Scientist: The target is a thioesterase superfamily protein from Coriobacteriia, possibly a single domain of it. Its sequence is: MTELSPKLIEGLMRNVPPLPDLEGRIEVRASDPGSVRYTIDVPESLSNYRGTVHGGTISLLLEIAAGMATYAHGVGNVALANATNFIRAVGVQRLNVSASTSHKGRSTAVVHCSIETEEGKLVAEATYTMFLFGPLDQQG

The starting binder is a 63-residue minibinder with three helices: SDDAPVLRSYSPEQQEQMLAILEELLEFLEAKIKNNGDDSPDAKQAIRKVRDFIEEIKEVMSQ

A model of the two together, with the target as the first chain:
């Protein structure tokens, strides 16, 4: 288990797009090379009129985790493909989002991602194929 | 290479989408280097990796 330094957290958080609805809501909880877990307090603005979190929001959260897990390898990355399964509709709540690398080649990684409730119920899962294009630039 | 089996697991349509993503990434990286004058080893390596991977996808697609 790698200790979460402020510099590591700052780097991981660069994978979060600068959307107002996400500001201040994502917190990295754990990370090791090729893996991450973060929580999000989902705002009501990201729910549909029936009170469930939009599928597009779920997909965004999964991709963020895939990017963070890949960033944790120390490489620049971009998502190439994914397969996502929506398992359980949920209302506004805190969600646990996790990703771990199941395979890492020279130029690709396969990253498994999941979202769970705090009670451990599976909300969604995905497999991402990431392209890896080199060491991360400093302040590019 | 150890990436080819991953690429072969995708449909031809998905492979074309991957190629399009990588070609746009290549254009972005090349423009960033040209406009900012960034000729660092890391920037050059990223360009080479993207070009090499594009060729690998094309090779898989031709099979």
């Amino acid at each position: 288990m790698t200790e979460l330094s402020p510099k590591l957290i700052e780097g991981l958080m660069r994978n979060v797009p600068p959307l107002p609805d996400l500001e201040g809501r994502i917190e990295v909880r754990a990370s090791d090379p090729g893996s991450v877990r973060y929580t999000i307090d989902v705002p009501e603005s990201l729910s549909n009129y029936r009170g469930t979190v939009h599928g597009g929001t779920i997909s965004l959260l999964l991709e963020i985790a895939a990017g963070m897990a890949t960033y944790a390898h120390g490489v620049g990355n971009v998502a190439l493909a994914n397969a996502t399964n929506f398992i359980r509709a949920v209302g506004v709540q805190r969600l646990n989002v996790s990703a771990s690398t199941s395979h890492k080649g020279r130029s690709t990684a396969v990253v498994h991602c999941s979202i769970e409730t705090e009670e451990g119920k599976l909300v969604a899962e995905a497999t991402y194929t990431m392209f890896l294009f080199g060491p991360l630039d400093q302040q590019g | 290479s150890d990436d080819a089996p991953v690429l072969r697991s995708y449909s031809p349509e998905q492979q074309e989408q991957m190629l399009a993503i990588l070609e746009e990434l290549l254009e972005f990286l090349e423009a960033k280097i040209k406009n900012n004058g960034d000729d660092s080893p890391d920037a050059k390596q990223a360009i080479r990796k993207v070009r090499d991977f594009i060729e690998e996808i094309k090779e898989v697609m031709s099979q």

What does the site look like?

Colleague: Target strands present the hydrophobic L80, V110, F131 and F133, bordered by loops carrying R106, S107, P135 and D137. The structures are computed rather than measured, so every effect on binding is a prediction.

Scientist: With the starting binder as the parent, do the mutations V6N, Y10Q and K49D make the association less stable?

Colleague: Yes, it is predicted to be less stable. In the parent, V6 rests on the target's V110, Y10 lies against A81 and hydrogen-bonds to T129, and K49 hydrogen-bonds to the backbone of R106 and L132. The mutant cannot be placed reliably, so its contacts are unknown and no single mutation can be blamed.

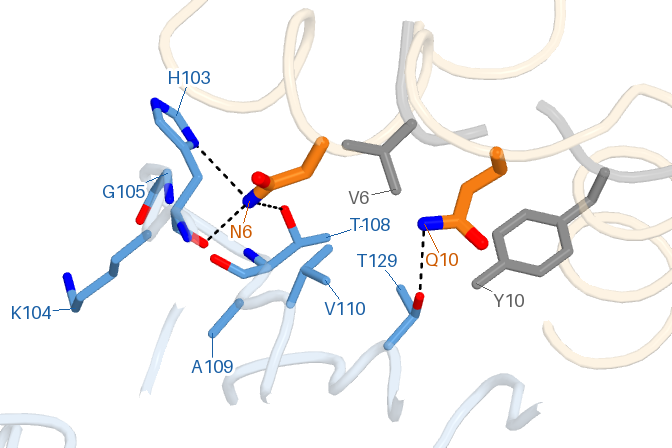
V6N and Y10Q near the target's V110 and T129, with old side chains gray, new ones orange and target residues blue. These views use one predicted model apiece and draw its polar contacts as dashes; a bond that most other predictions lack is treated as absent in the text.

Scientist: After D3Y, L25I and Q45Y, does the binder bind more or less avidly?

Colleague: Far less avidly, the prediction says, and its position becomes uncertain. Binder D3 hydrogen-bonds to the target's S107 and T108, an arrangement a bulky tyrosine probably cannot copy. L25 covers target F131 and F133, while Q45 has no steady partner. Any of the mutations could contribute.

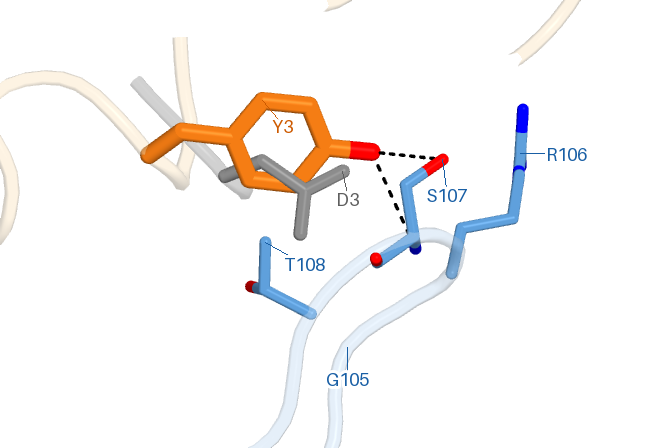
D3Y beside target residues G105, R106, S107 and T108.

Scientist: Is L29F a gain, a loss or neutral for binding?

Colleague: A predicted gain. L29, in the second helix, makes no lasting contact, whereas phenylalanine reaches the target's F133 and L136. Binder L25 gives up its contact with F133, but the larger ring appears to more than compensate. This mutant becomes the parent.

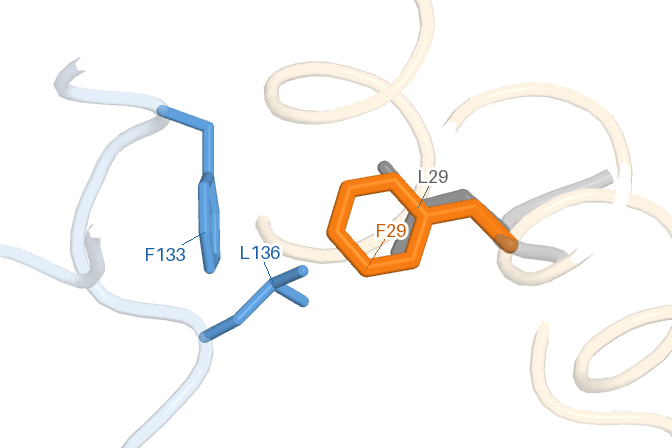
L29F with the target's F133 and L136.

Scientist: How do L22V and K49R alter the interaction?

Colleague: It is predicted to be enhanced, and both carry forward. The smaller V22 only grazes the target's L80 and F131, which leucine sat against. R49 keeps lysine's hydrogen bonds to the target backbone at R106 and L132, and its contact with F133. Arginine may hold those bonds better, but the contacts don't explain the gain.

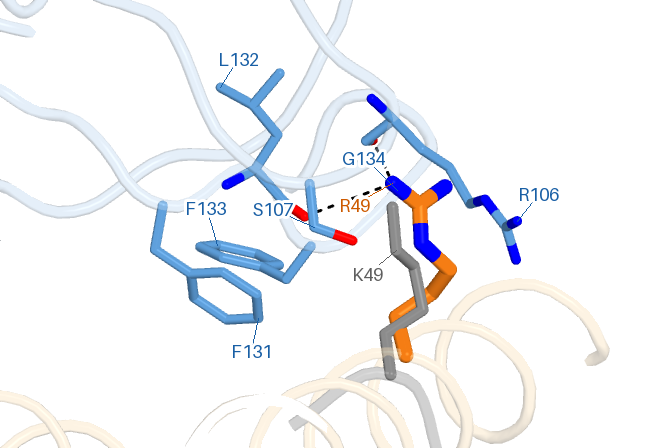
K49R among the target's R106, L132 and F133.

Scientist: Should I expect M18A to boost binding?

Colleague: No, expect a steep decline. M18, in the second helix, lies against the target's L80, which alanine hardly reaches. Binder V6 also loses target V110, so shortening this side chain may loosen the fit beyond its own position.

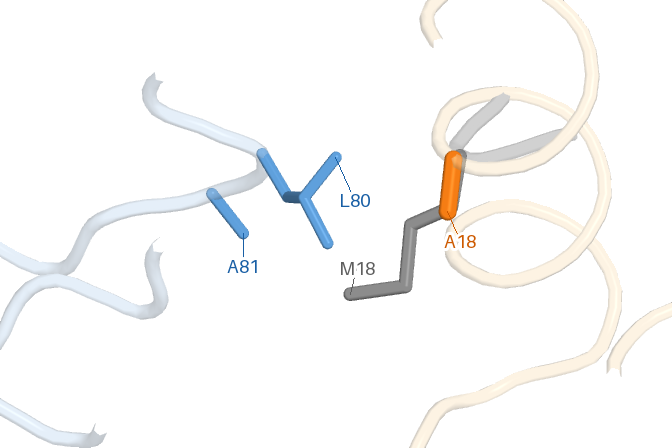
M18A beside the target's L80 and A81.

Scientist: Do D3F, F29Y and A46K destabilize the complex?

Colleague: Yes, severely in the prediction, and no dependable binding arrangement emerges. Phenylalanine cannot supply D3's side-chain hydrogen bonding to the target's R106–T108 stretch. F29Y adds a hydroxyl, and A46K a charge, at positions near target F133. Their effects can't be separated, though both mutants with an aromatic residue at position 3 fare badly.

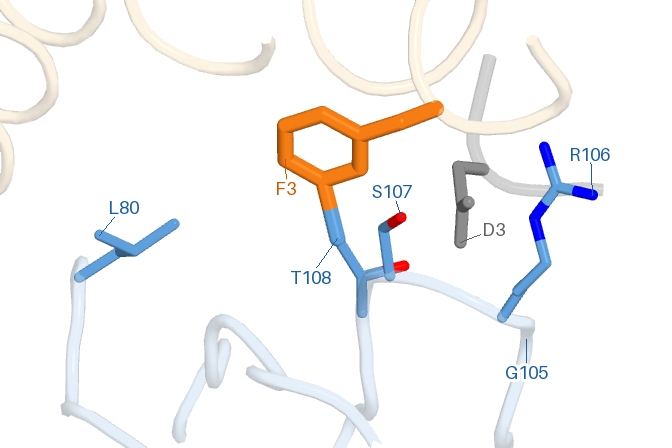
D3F near the target's R106, S107 and T108.

Scientist: Is binding more or less avid with S1E and R49E?

Colleague: Much less avid, by the prediction. E1 gains a salt bridge to the target's R106, where serine had no regular contact. But E49 loses arginine's backbone bonds to R106 and L132 and its contact with F133, bonding to the G134 backbone instead. Glutamate cannot donate hydrogen bonds to backbone carbonyls, which may explain this and would fit the earlier K49D mutant too.

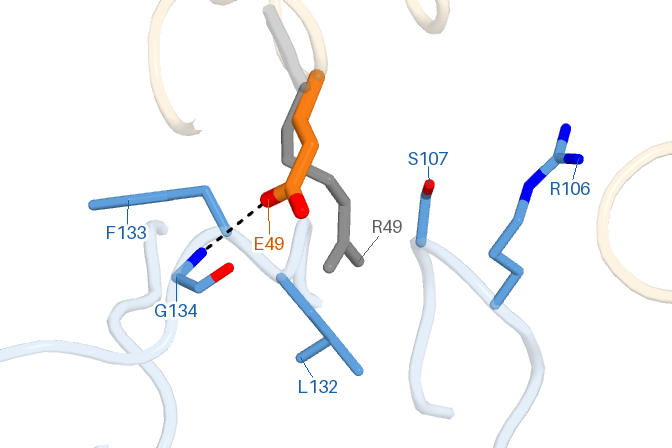
R49E with the target's R106, L132, F133 and G134.

Scientist: How would you label K44L with A46R: gain, loss or neutral?

Colleague: A computed gain, giving a new parent. Both lie in the third helix. Position 44 has no steady target contact with either residue. A46 only brushes the target's F133, while arginine's long side chain lies against the ring. That is the likelier cause, though the mutations aren't separated.

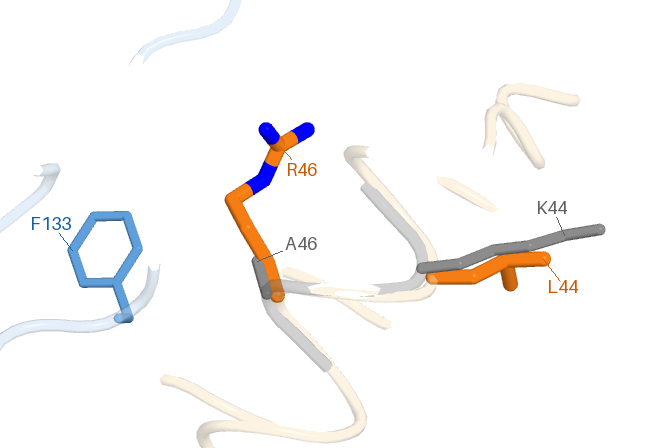
A46R and K44L, with the target's F133.

Scientist: What do M18A, V50A and E59K do to the interaction?

Colleague: It is greatly diminished in the prediction. A18 still meets the target's L80 and A50 still meets F131, while position 59 stays clear of the target. Smaller side chains presumably bury less hydrophobic surface, but the contacts themselves don't account for the drop.

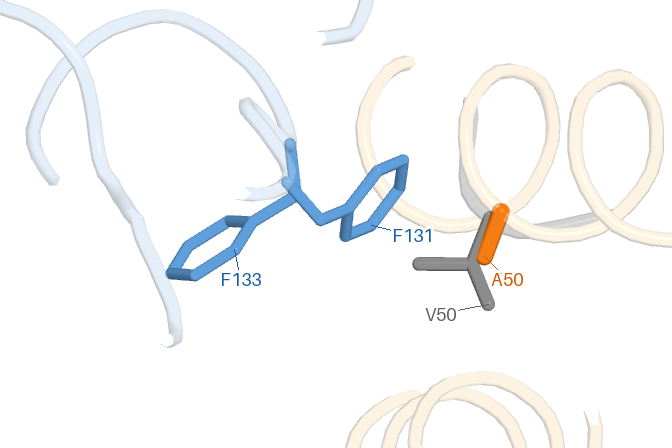
V50A near the target's F131 and F133.

Scientist: Is a boost likely from M18A alone on this parent?

Colleague: No, a large decline is predicted. Methionine's contact with the target's L80 dwindles to a glancing one, suggesting that alanine is too short in this setting.

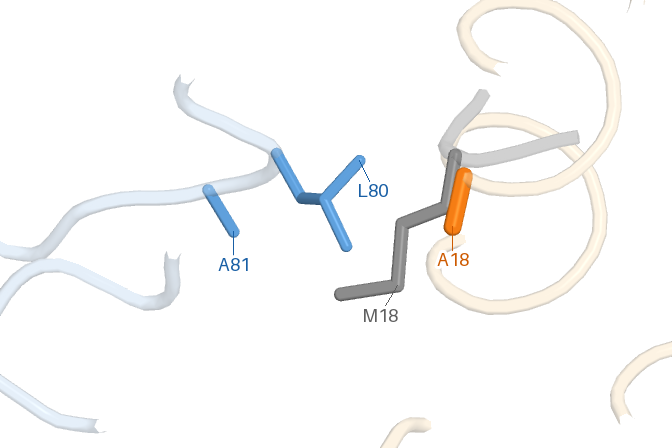
M18A next to target residues L80 and A81.

Scientist: Does Y10L make the association less stable?

Colleague: Yes, much less stable, as modelled. From the loop after the first helix, Y10 lies against the target's A81 and T129 and hydrogen-bonds to T129. Leucine has no hydroxyl for that bond and scarcely reaches either residue, which plausibly explains the loss.

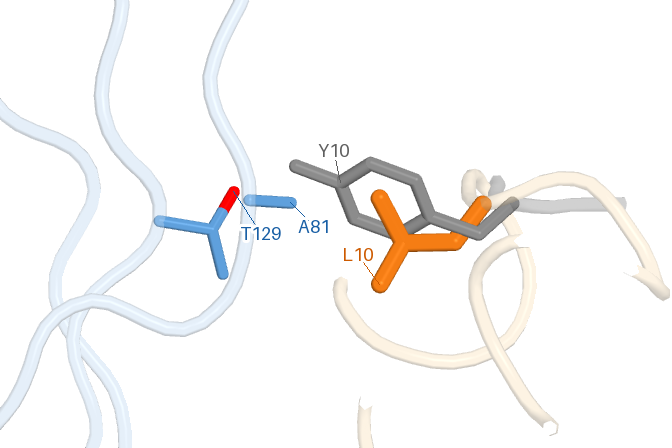
Y10L with the target's A81 and T129.

Scientist: After P5A, N36Q and Q45E, does it bind more or less avidly?

Colleague: More avidly, the models suggest, so all three are kept. E45 settles against the target's P135, which glutamine only skimmed. Positions 5 and 36 make no consistent contact before or after. Removing proline might steady the first helix, but no mutation can claim the credit alone.

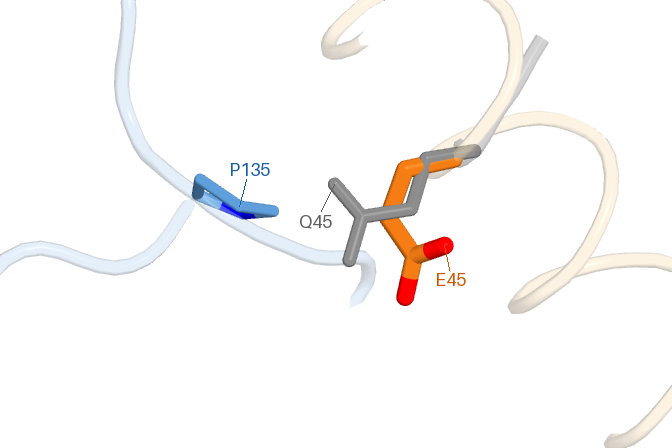
Q45E beside the target's P135.

Scientist: Gain, loss or neutral for F29L with R46A?

Colleague: A predicted loss. L29 still touches the target's F133, and binder V50 now does too, but A46 nearly loses it and E45 comes off target P135. Together, the larger side chains seem to suit this edge of the site better.

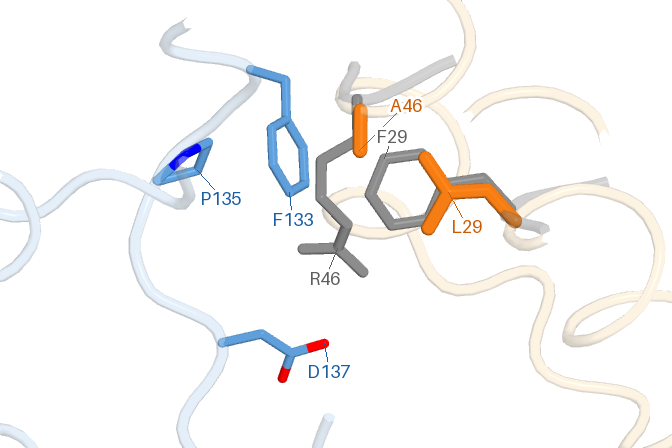
R46A and F29L near the target's F133, P135 and D137.

Scientist: How does M18A alter the interaction in the current parent?

Colleague: It is predicted to be sharply diminished. Here alanine keeps contact with the target's L80, and binder I21 even gains target V78, so the contacts offer no clear explanation.

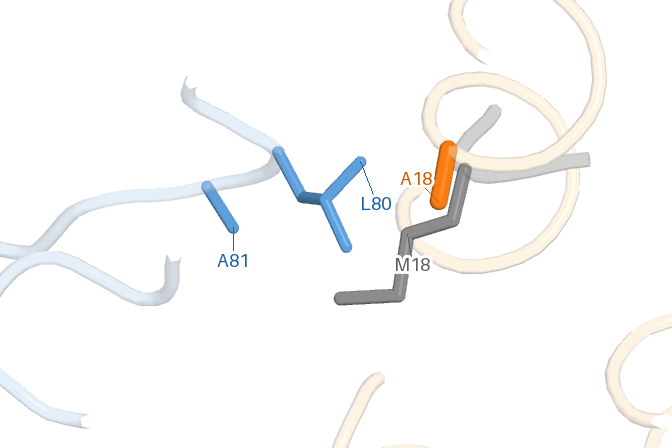
M18A by the target's L80 and A81.

Scientist: Should I expect E27G and D42V to boost binding?

Colleague: No, expect about the same, so the parent stays. Position 27, in the second helix, has no stable target contact either way. V42, in the third, rests on the target's P135, which aspartate only grazed. Binder D3 gains target G105 and binder R46 gains target D137, with no evident net benefit.

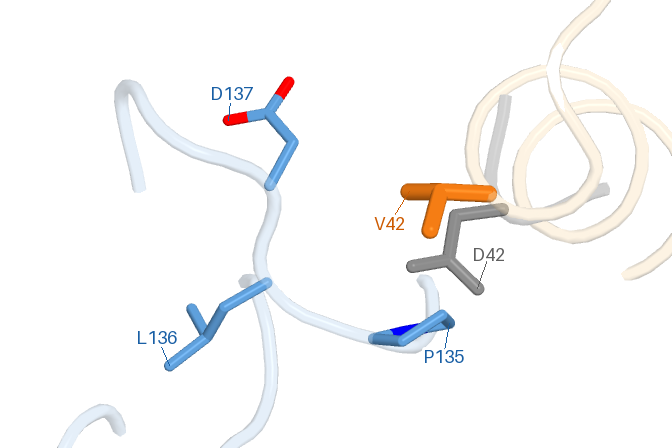
D42V with the target's P135, L136 and D137.

Scientist: Do Y10L, M18A and D42V together make the association less stable?

Colleague: No, it is predicted to become more stable, and all three are kept. L10 loses the hydrogen bond to the target's T129, A18 stays on L80, and V42 lightly touches P135, L136 and D137. Binder V6 gains target T108 and binder R46 gains target D137, although binder R48 comes near the like-charged target R106. Y10L and M18A each fare very poorly alone, and the contacts don't explain the reversal. A slightly different seating of the binder is one possibility.

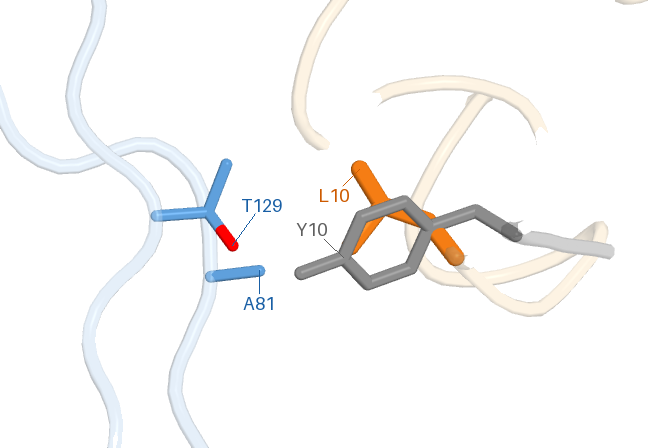
Y10L beside target residues A81 and T129.

Scientist: Which design is best overall?

Colleague: That last mutant, with a confidently modelled interface and predicted binding far better than the starting binder's. It carries P5A, Y10L, M18A, L22V, L29F, N36Q, D42V, K44L, Q45E, A46R and K49R: SDDAAVLRSLSPEQQEQALAIVEELLEFFEAKIKNQGDDSPVALERIRRVRDFIEEIKEVMSQ

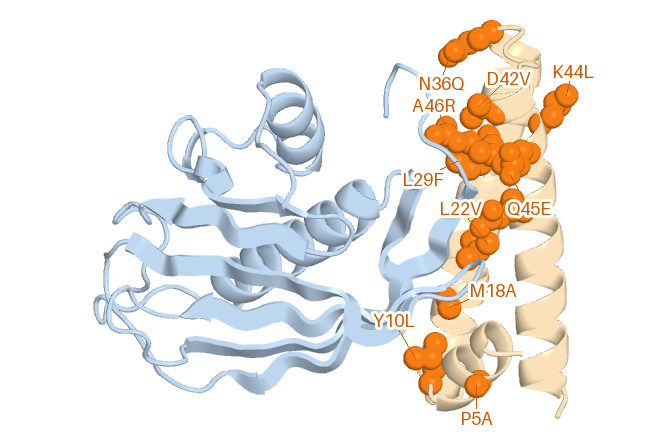
The final complex, with the target pale blue, the binder pale orange and side chains that differ from the start as orange spheres.

Scientist: So what does this target want from a binder?

Colleague: The predictions favor hydrophobic cover over the target's L80, F131 and F133, supplied by binder I21, V22, L25, F29, V50 and F53, with V6 on target V110. Phenylalanine at 29 has the clearest support, since it helps on its own.

Around that patch, they favor polar side chains that can reach the target backbone. Binder D3 hydrogen-bonds to S107 and T108, and R49 to R106 and L132. In the final model, binder R46 lies on F133, bonds to the backbone of P135 and G140, and forms a salt bridge with D137.

They argue against aromatic residues at binder position 3 and acidic ones at 49, though those appear only alongside other mutations. Avoid making Y10L or M18A singly: they come out ahead only together, in the company of D42V.